Reshaping a nanobody interface against PncC

The starting design is a nanobody (VHH) that sits on a largely helical patch of the nicotinamide-nucleotide amidohydrolase PncC from Alphaproteobacteria. All structures and changes in binding described here come from prediction, not experiment.

Target sequence: MFDTQLMGKAEEILSIGRERHLRIAAAESCTGGLIAALLTEIPGSSSVIGRSFVTYSNRAKREVLGVDVDILKEHGAVSEAVVRAMARNTFDMTTAHLTVAVSGIAGPGGGSDDKPVGTVHMATAMKDDVIHQCCQFGDIGRSAVRIATVHAATDMLLDRLKN

Starting nanobody: DVQLVESGGGVVQPGGSLRLSCVASGYPLGISAAGWYRQAPGKEREKVAHINILGLTIYADSAKGRFTISRDESKNTVYLQMNSLRPEDTAAYYCRAQFYGSDDSYWGQGTLVTVSS

This is the structural model for those sequences.
């Protein structure tokens, strides 16, 4: 299901989380649950992963994650403002010490000049801060954009855990 | 017509308590998620508390430990219990709610809270 590189990163995330007694949660849109699937593929992951949210629609982002309709209307679901809110609110409403959120355009449709297919925003939240990143993966295919997002999200998680 | 009507505001001394209520009417289904916002004169409106469709809650740092959001689905009502009130809590307080089956969020007209000695 996941390549050796991703499995290795997931193992490292879980090892650090277990050693430091940290809990991790994800809030996913374009990846549809693939980040949670990767992390839970590792045996013993339940000591680190408690819950994650798949908020594939704007209604779900509002109802489940409490993302304000105003920032969804102003910035769109695939935006720094929305993904920061997704990560922050997931942190605030759960017992997680670190959260990651992703929102992007996997294609083949849904792109625009400002946000072409392959645009993915992601953010991580901890107690005191939120760190954001925007990736431009290009129109490389729907599944490829989703997997590239999983790679980038796991890299963000590792960076937060190692600092 | 969808309406959210806040009540329970008023004048209270520092350290006091108030319970705000927001009663929803005019929509066939109930509240799925809701929040309380406040706006002091000359300031931007800020989220104070939110309760999601699963009953999970979020609080602003300024409200944690002092305020509690809850809802009563049988009365189509959302509450904000405010304890240990401070002068800086003085603001107009607004309910914002979403309903099952709706793609929109609705605002109440607000209720005034004044904390002064």

Residues are numbered sequentially along each chain, not by an antibody scheme. In the binder's CDR2, Asn52 and Ile53 hydrogen-bond to the backbone of target Val64 and Glu63, respectively, and His50 rests on target Gly66. Binder Leu56 lies against target Phe53 and Met93, and binder Ile58 against target Asn89, Asp92 and Met93. CDR1 offers Ser32 to target Glu63, while CDR3 meets the target's charged Arg59, Arg62, Asp70 and Lys73. Framework residues Tyr37 and Lys47 hold target Asp68. Each variant is built from and compared with the working design, the best so far, which is initially this nanobody.

With T57Y/S105A, the modelled interface is essentially unchanged. Binder Tyr57 only grazes target Asp92 and Met93, as threonine did, and binder Ala105 stays at the fringe of target Val69. Target Asp68 loses its bonds to binder Tyr37 and Lys47 but gains a salt bridge with binder Arg96, which may compensate. Neither mutation is kept.

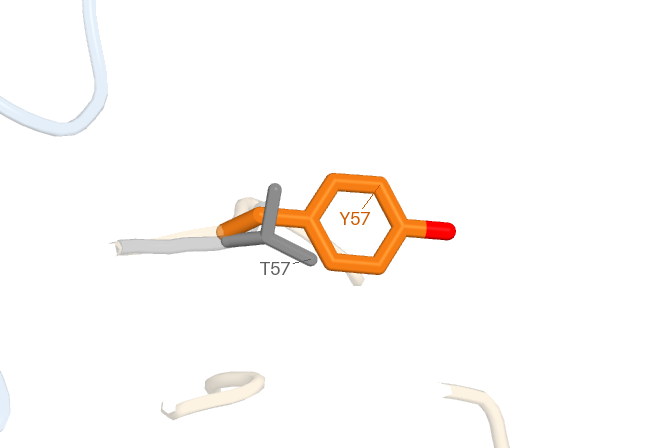
T57Y, with no target residue near enough to draw; close-ups show the old side chain in gray, the new in orange and target residues in blue. Here and below, any dashes link polar atoms that lie close in one sampled model; the text follows the consensus of the predictions, so the two can differ.

S32K/N52Y makes the modelled interface deteriorate sharply. The replaced serine hydrogen-bonded to target Glu63, and the asparagine to the backbone of target Val64. The variant cannot be placed reliably, so its contacts are unknown, but longer side chains may not fit where short ones bonded.

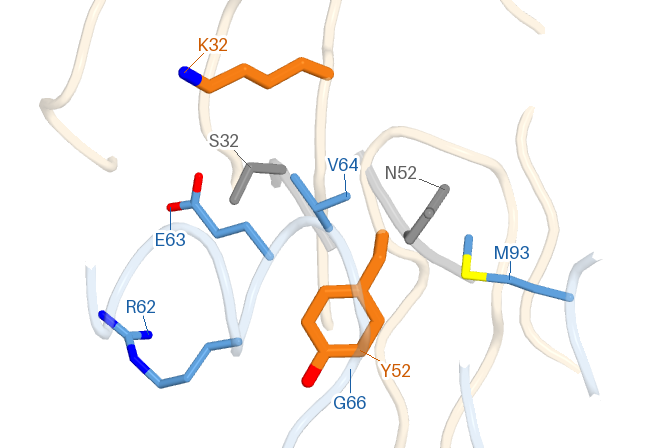
S32K/N52Y with target Arg62, Glu63, Val64, Gly66 and Met93.

The modelled interface deteriorates with S102A/S105T. Binder Ser102 made a backbone hydrogen bond with target Arg59, whereas alanine only skims Arg59 and Arg62. Binder Thr105 remains as marginal as serine was, so the lost bond is the likelier cause.

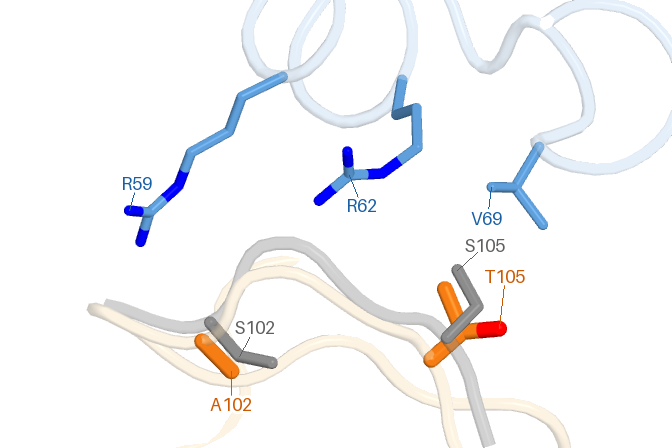
S102A/S105T beside target Arg59, Arg62 and Val69.

For I53F/G101R, the modelled interface deteriorates greatly. Binder Ile53 nestled against target Glu63 and Val64, and binder Gly101 lay at the edge of target Arg59. No dependable binding geometry emerges. An arginine at 101 could repel that target arginine or restrict the loop, although the new phenylalanine may contribute.

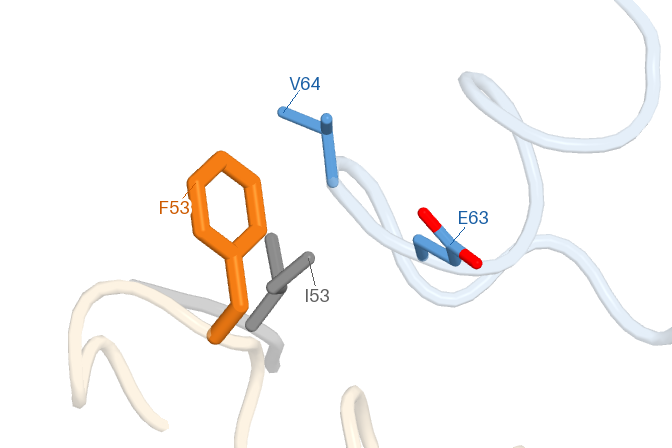
I53F beside target Glu63 and Val64.

L54G/G101S brings a large deterioration in the modelled interface. The original leucine only brushed target Phe53, and the glycine target Arg59, so contacts do not explain why the variant finds no settled position. Moving glycine into one loop and out of another may alter the shapes both prefer.

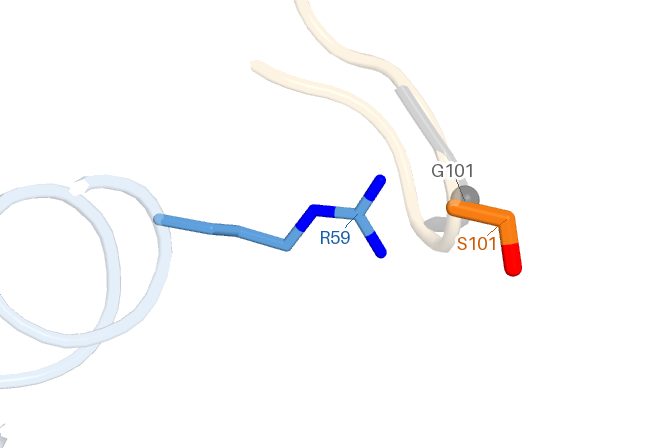
G101S near target Arg59, with the variant laid onto the earlier design's pose.

Under S32L/D104W, the modelled interface deteriorates severely. Leucine cannot reproduce the serine's hydrogen bond to target Glu63, nor tryptophan the aspartate's salt bridge to target Lys73. The binder's placement becomes uncertain, perhaps because hydrophobic groups are poor partners for these charges.

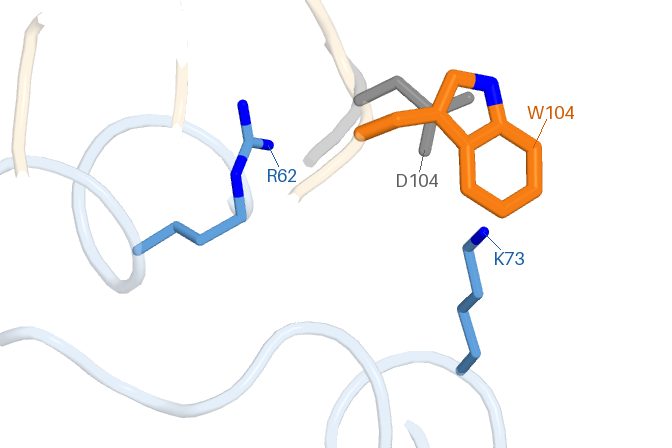
D104W with target Arg62 and Lys73.

Introducing I53K/Q98K causes the modelled interface to deteriorate steeply. Binder Ile53 supplied nonpolar packing, while binder Gln98 both leaned on and hydrogen-bonded to target Arg62. There is no trustworthy complex to inspect, but lysine at 98 would plausibly bring like charges together.

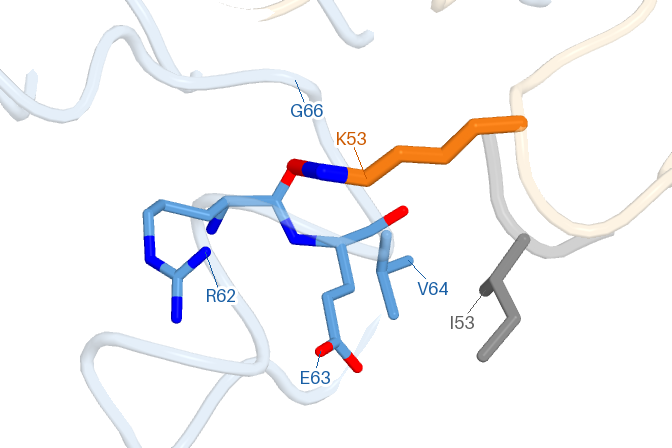
I53K with target Arg62, Glu63, Val64 and Gly66.

In A33K/H50S, the modelled interface deteriorates drastically. Binder Ala33 lightly touched target Glu63, and binder His50 covered target Gly66. The variant has no well-defined position. Lysine may lack room despite its complementary charge, and serine may be too small to cover the glycine.

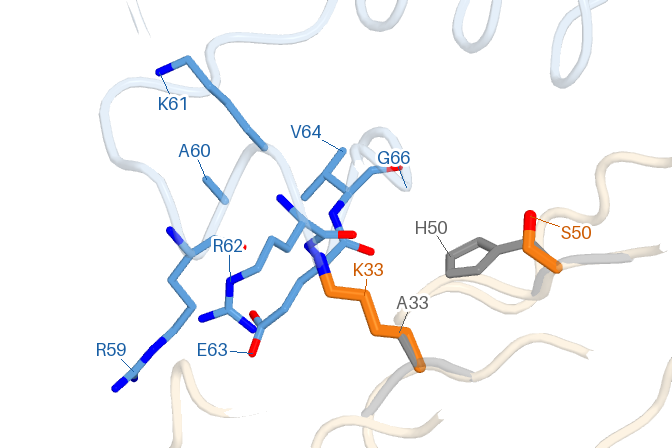
A33K/H50S laid onto the earlier design's pose, with target Arg59 through Val64 and Gly66.

The modelled interface deteriorates sharply with R96W/D103N. Both mutations remove a charge used in a salt bridge, binder Arg96 with target Asp70 and binder Asp103 with target Arg59. Either loss, or the bulk of tryptophan, could explain why no reliable arrangement remains.

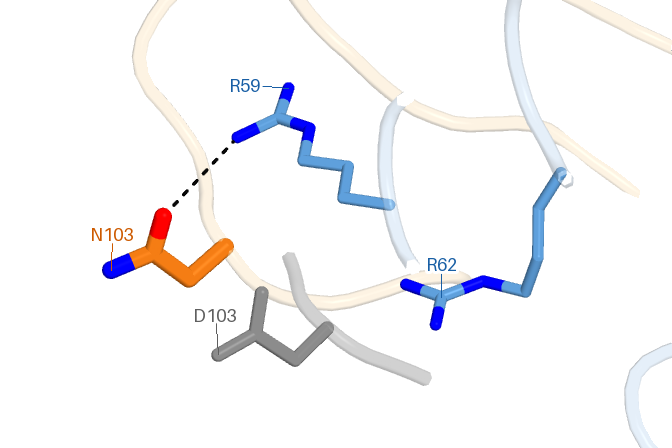
D103N beside target Arg59 and Arg62.

S32K/I58Y produces a severe deterioration of the modelled interface. It replaces the serine bonded to target Glu63 and the isoleucine fitted against target Asn89, Asp92 and Met93, leaving the binding mode unresolved. Every replacement of binder Ser32 has accompanied a large loss, suggesting a need for a small polar residue, though none was tested alone.

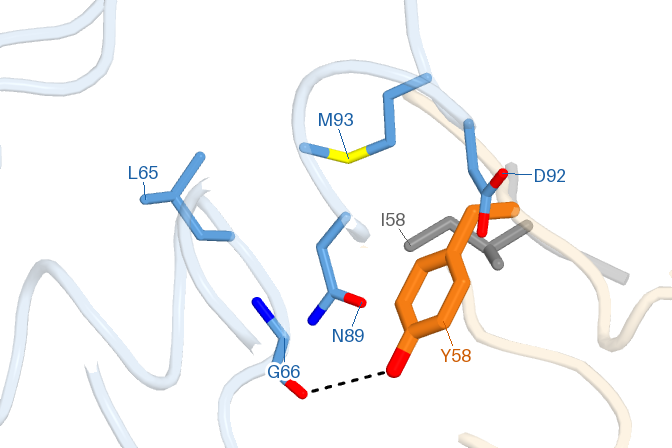
I58Y with target Leu65, Gly66, Asn89, Asp92 and Met93.

With N52V/I53Y, the modelled interface deteriorates. Binder Val52 contacts target Val64 and Met93, but its side chain cannot hydrogen-bond to the backbone. Binder Tyr53 preserves the isoleucine's backbone bond and packing, so a ring can be accommodated there. Elsewhere, binder Ser32 gains packing against target Glu63 and binder Asp103 a salt bridge to target Arg62, while binder His50 loses its seat on target Gly66. The losses at 50 and 52 appear to outweigh the gains, and the starting nanobody remains the working design.

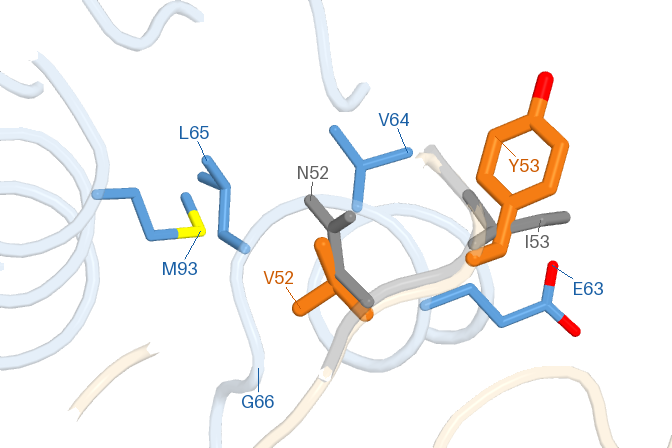
N52V/I53Y with target Glu63 through Gly66 and Met93.

With L54F/S105D, the modelled interface improves. Two marginal binder positions now participate: Phe54 lies against target Val64, and Asp105 forms a salt bridge with target Arg62 while resting on target Val69. That arginine also gains a backbone hydrogen bond with binder Asp104 and loses its hydrogen bond with binder Gln98. A ring suits the nonpolar valine and a carboxylate suits the arginine, so either mutation could be responsible. Both enter the working design.

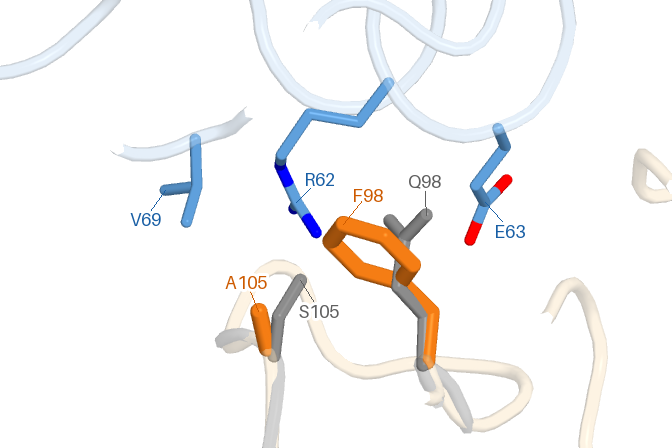
Q98F/S105A laid onto the earlier design's pose, with target Arg62, Glu63 and Val69.

Just before that change, Q98F/S105A is tested on the starting nanobody, and the modelled interface deteriorates greatly. Phenylalanine cannot supply the glutamine's hydrogen bond to target Arg62, and the variant lacks a credible placement. Since S105A was tolerated alongside T57Y, the rigid ring at binder position 98 is the stronger suspect. Neither mutation is kept, so the working design goes forward with L54F/S105D alone.

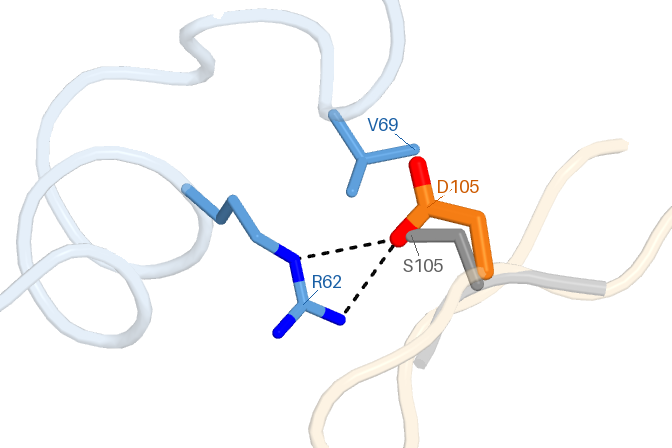
S105D beside target Arg62 and Val69.

Adding H50F/Q98L improves the modelled interface. Binder Phe50 covers target Gly66 as histidine did, and a flat nonpolar ring may suit the backbone that glycine leaves exposed. Binder Leu98 gives up the hydrogen bond that glutamine had come to make with the backbone of target Glu63, but lies along both Arg62 and Glu63, whose side chains have nonpolar stems. Binder Asp104 loses its backbone bond to target Arg62. Better packing may outweigh these losses, although the credit cannot be divided. Both mutations are carried forward.

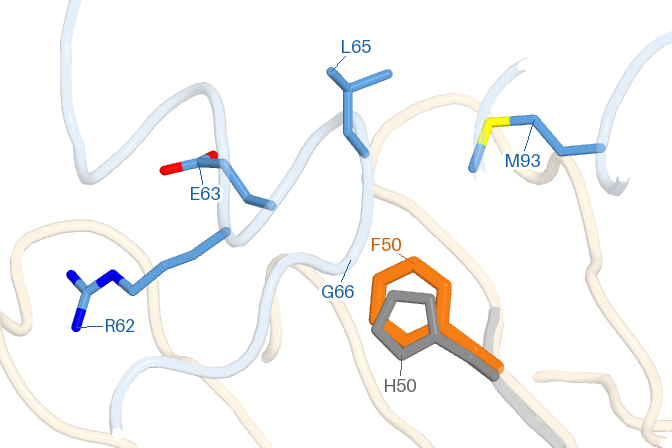
H50F with target Arg62, Glu63, Leu65, Gly66 and Met93.

The modelled interface deteriorates steeply with N52F/I58L. Binder position 52 again loses the amide that bonded to the backbone of target Val64, and the complex is no longer well defined. Leucine at 58 seems the milder change, though its different branching could disturb the fit against target Asn89, Asp92 and Met93.

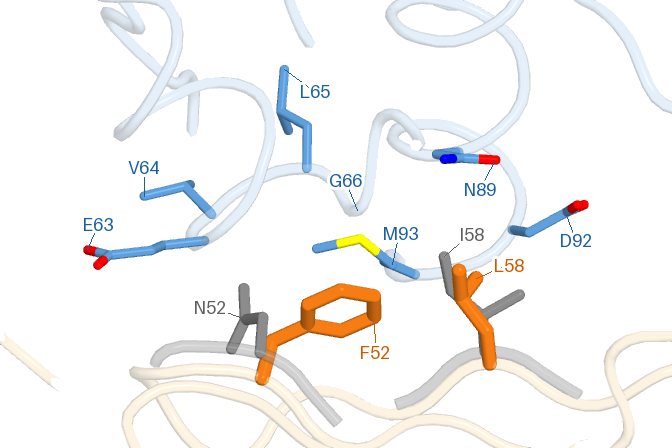
N52F/I58L with target Glu63 through Gly66, Asn89, Asp92 and Met93.

N52D/Y100E leads to a large deterioration in the modelled interface. Binder Tyr100 had only glancing contact with target Arg59, and the new contacts cannot be read with confidence. Aspartate matches asparagine in size, but its side chain cannot donate a hydrogen bond and would bring negative charge near target Glu63. With the tyrosine, valine and phenylalanine variants, this suggests that binder position 52 needs the amide itself.

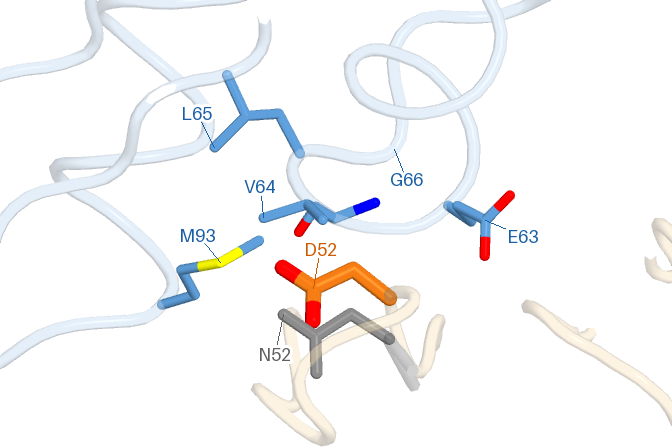
N52D laid onto the earlier design's pose, with target Glu63 through Gly66 and Met93.

L98N/D104E leaves the modelled interface about level. Binder Asn98 only grazes target Arg62 and Glu63, where leucine packed, and binder Glu104 drops the salt bridge to target Lys73. The contacts do not explain why these losses cost so little. The working design keeps Leu98 and Asp104.

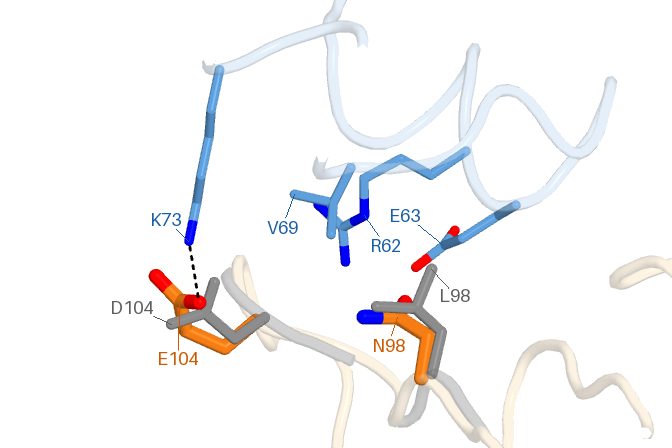
L98N/D104E with target Arg62, Glu63, Val69 and Lys73.

For L29G/R96Y, the modelled interface improves. Binder position 29 has no persistent target contact before or after. Binder Arg96, by now bridging target Asp68 and Asp70, gives way to a tyrosine that just reaches target Arg62 and Val69. Binder Ser32 and Asp105 gain packing against target Glu63 and Arg62, respectively, while binder Ile53 loses its packing against target Val64. Direct contacts do not account for the gain; the loops may simply settle more favorably. Both mutations are kept.

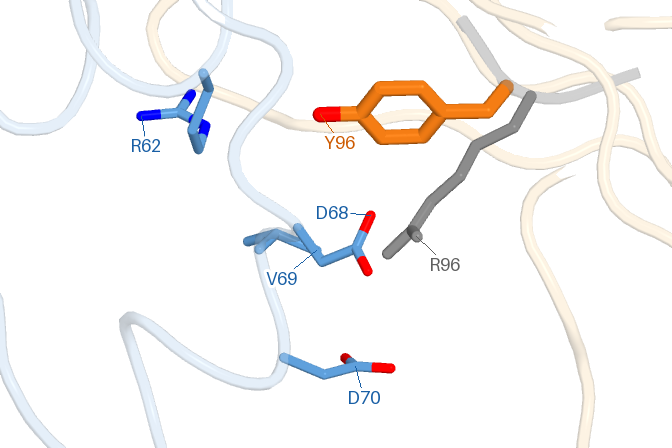
R96Y with target Arg62, Asp68, Val69 and Asp70.

The best design overall carries L29G/H50F/L54F/R96Y/Q98L/S105D. Its modelled interface is greatly improved over the start and is predicted with confidence.

Final nanobody: DVQLVESGGGVVQPGGSLRLSCVASGYPGGISAAGWYRQAPGKEREKVAFINIFGLTIYADSAKGRFTISRDESKNTVYLQMNSLRPEDTAAYYCYALFYGSDDDYWGQGTLVTVSS

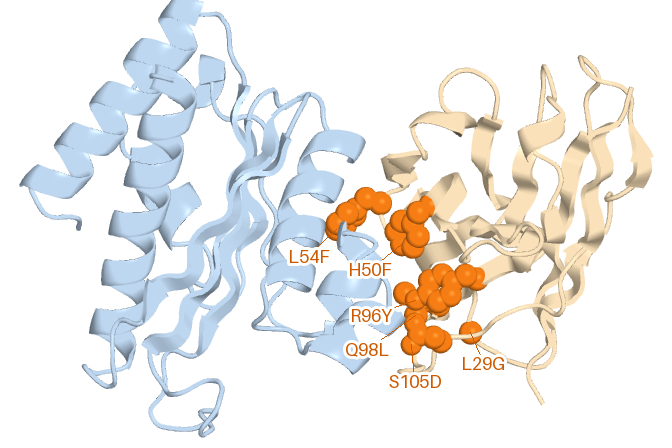
The whole final complex, with the target in pale blue, the binder in pale orange and side chains that differ from the start as orange spheres.

Against this target, the predictions favor a binder that hydrogen-bonds to the backbone of target Glu63, Val64 and Gly66, using the Ile53 backbone, Asn52 and Lys47. Around these bonds they favor nonpolar binder side chains: Phe50 over target Gly66, Phe54 against target Phe53 and Val64, and Leu56 and Ile58 around target Met93. Binder Leu98 fits along target Arg62 and Glu63, although asparagine appears tolerable there.

The target's charges are best met, in these models, by binder Ser32 at Glu63 and Arg59, binder Asp105 at Arg62, and backbone hydrogen bonds from binder Phe99, Ser102 and Asp103 at the same arginines. Framework Tyr37 and Lys47 serve target Asp68, and framework Arg45 serves target Asp70, while salt bridges from binder positions 96 and 104 appear dispensable. Bearing in mind that all mutations came in pairs, the predictions argue against replacing the binder's Asn52 or Gly101, enlarging Ser32 or Ala33, shrinking positions 50 or 54, disturbing Ile58, Ser102 or Asp103, or putting lysine or phenylalanine at 98.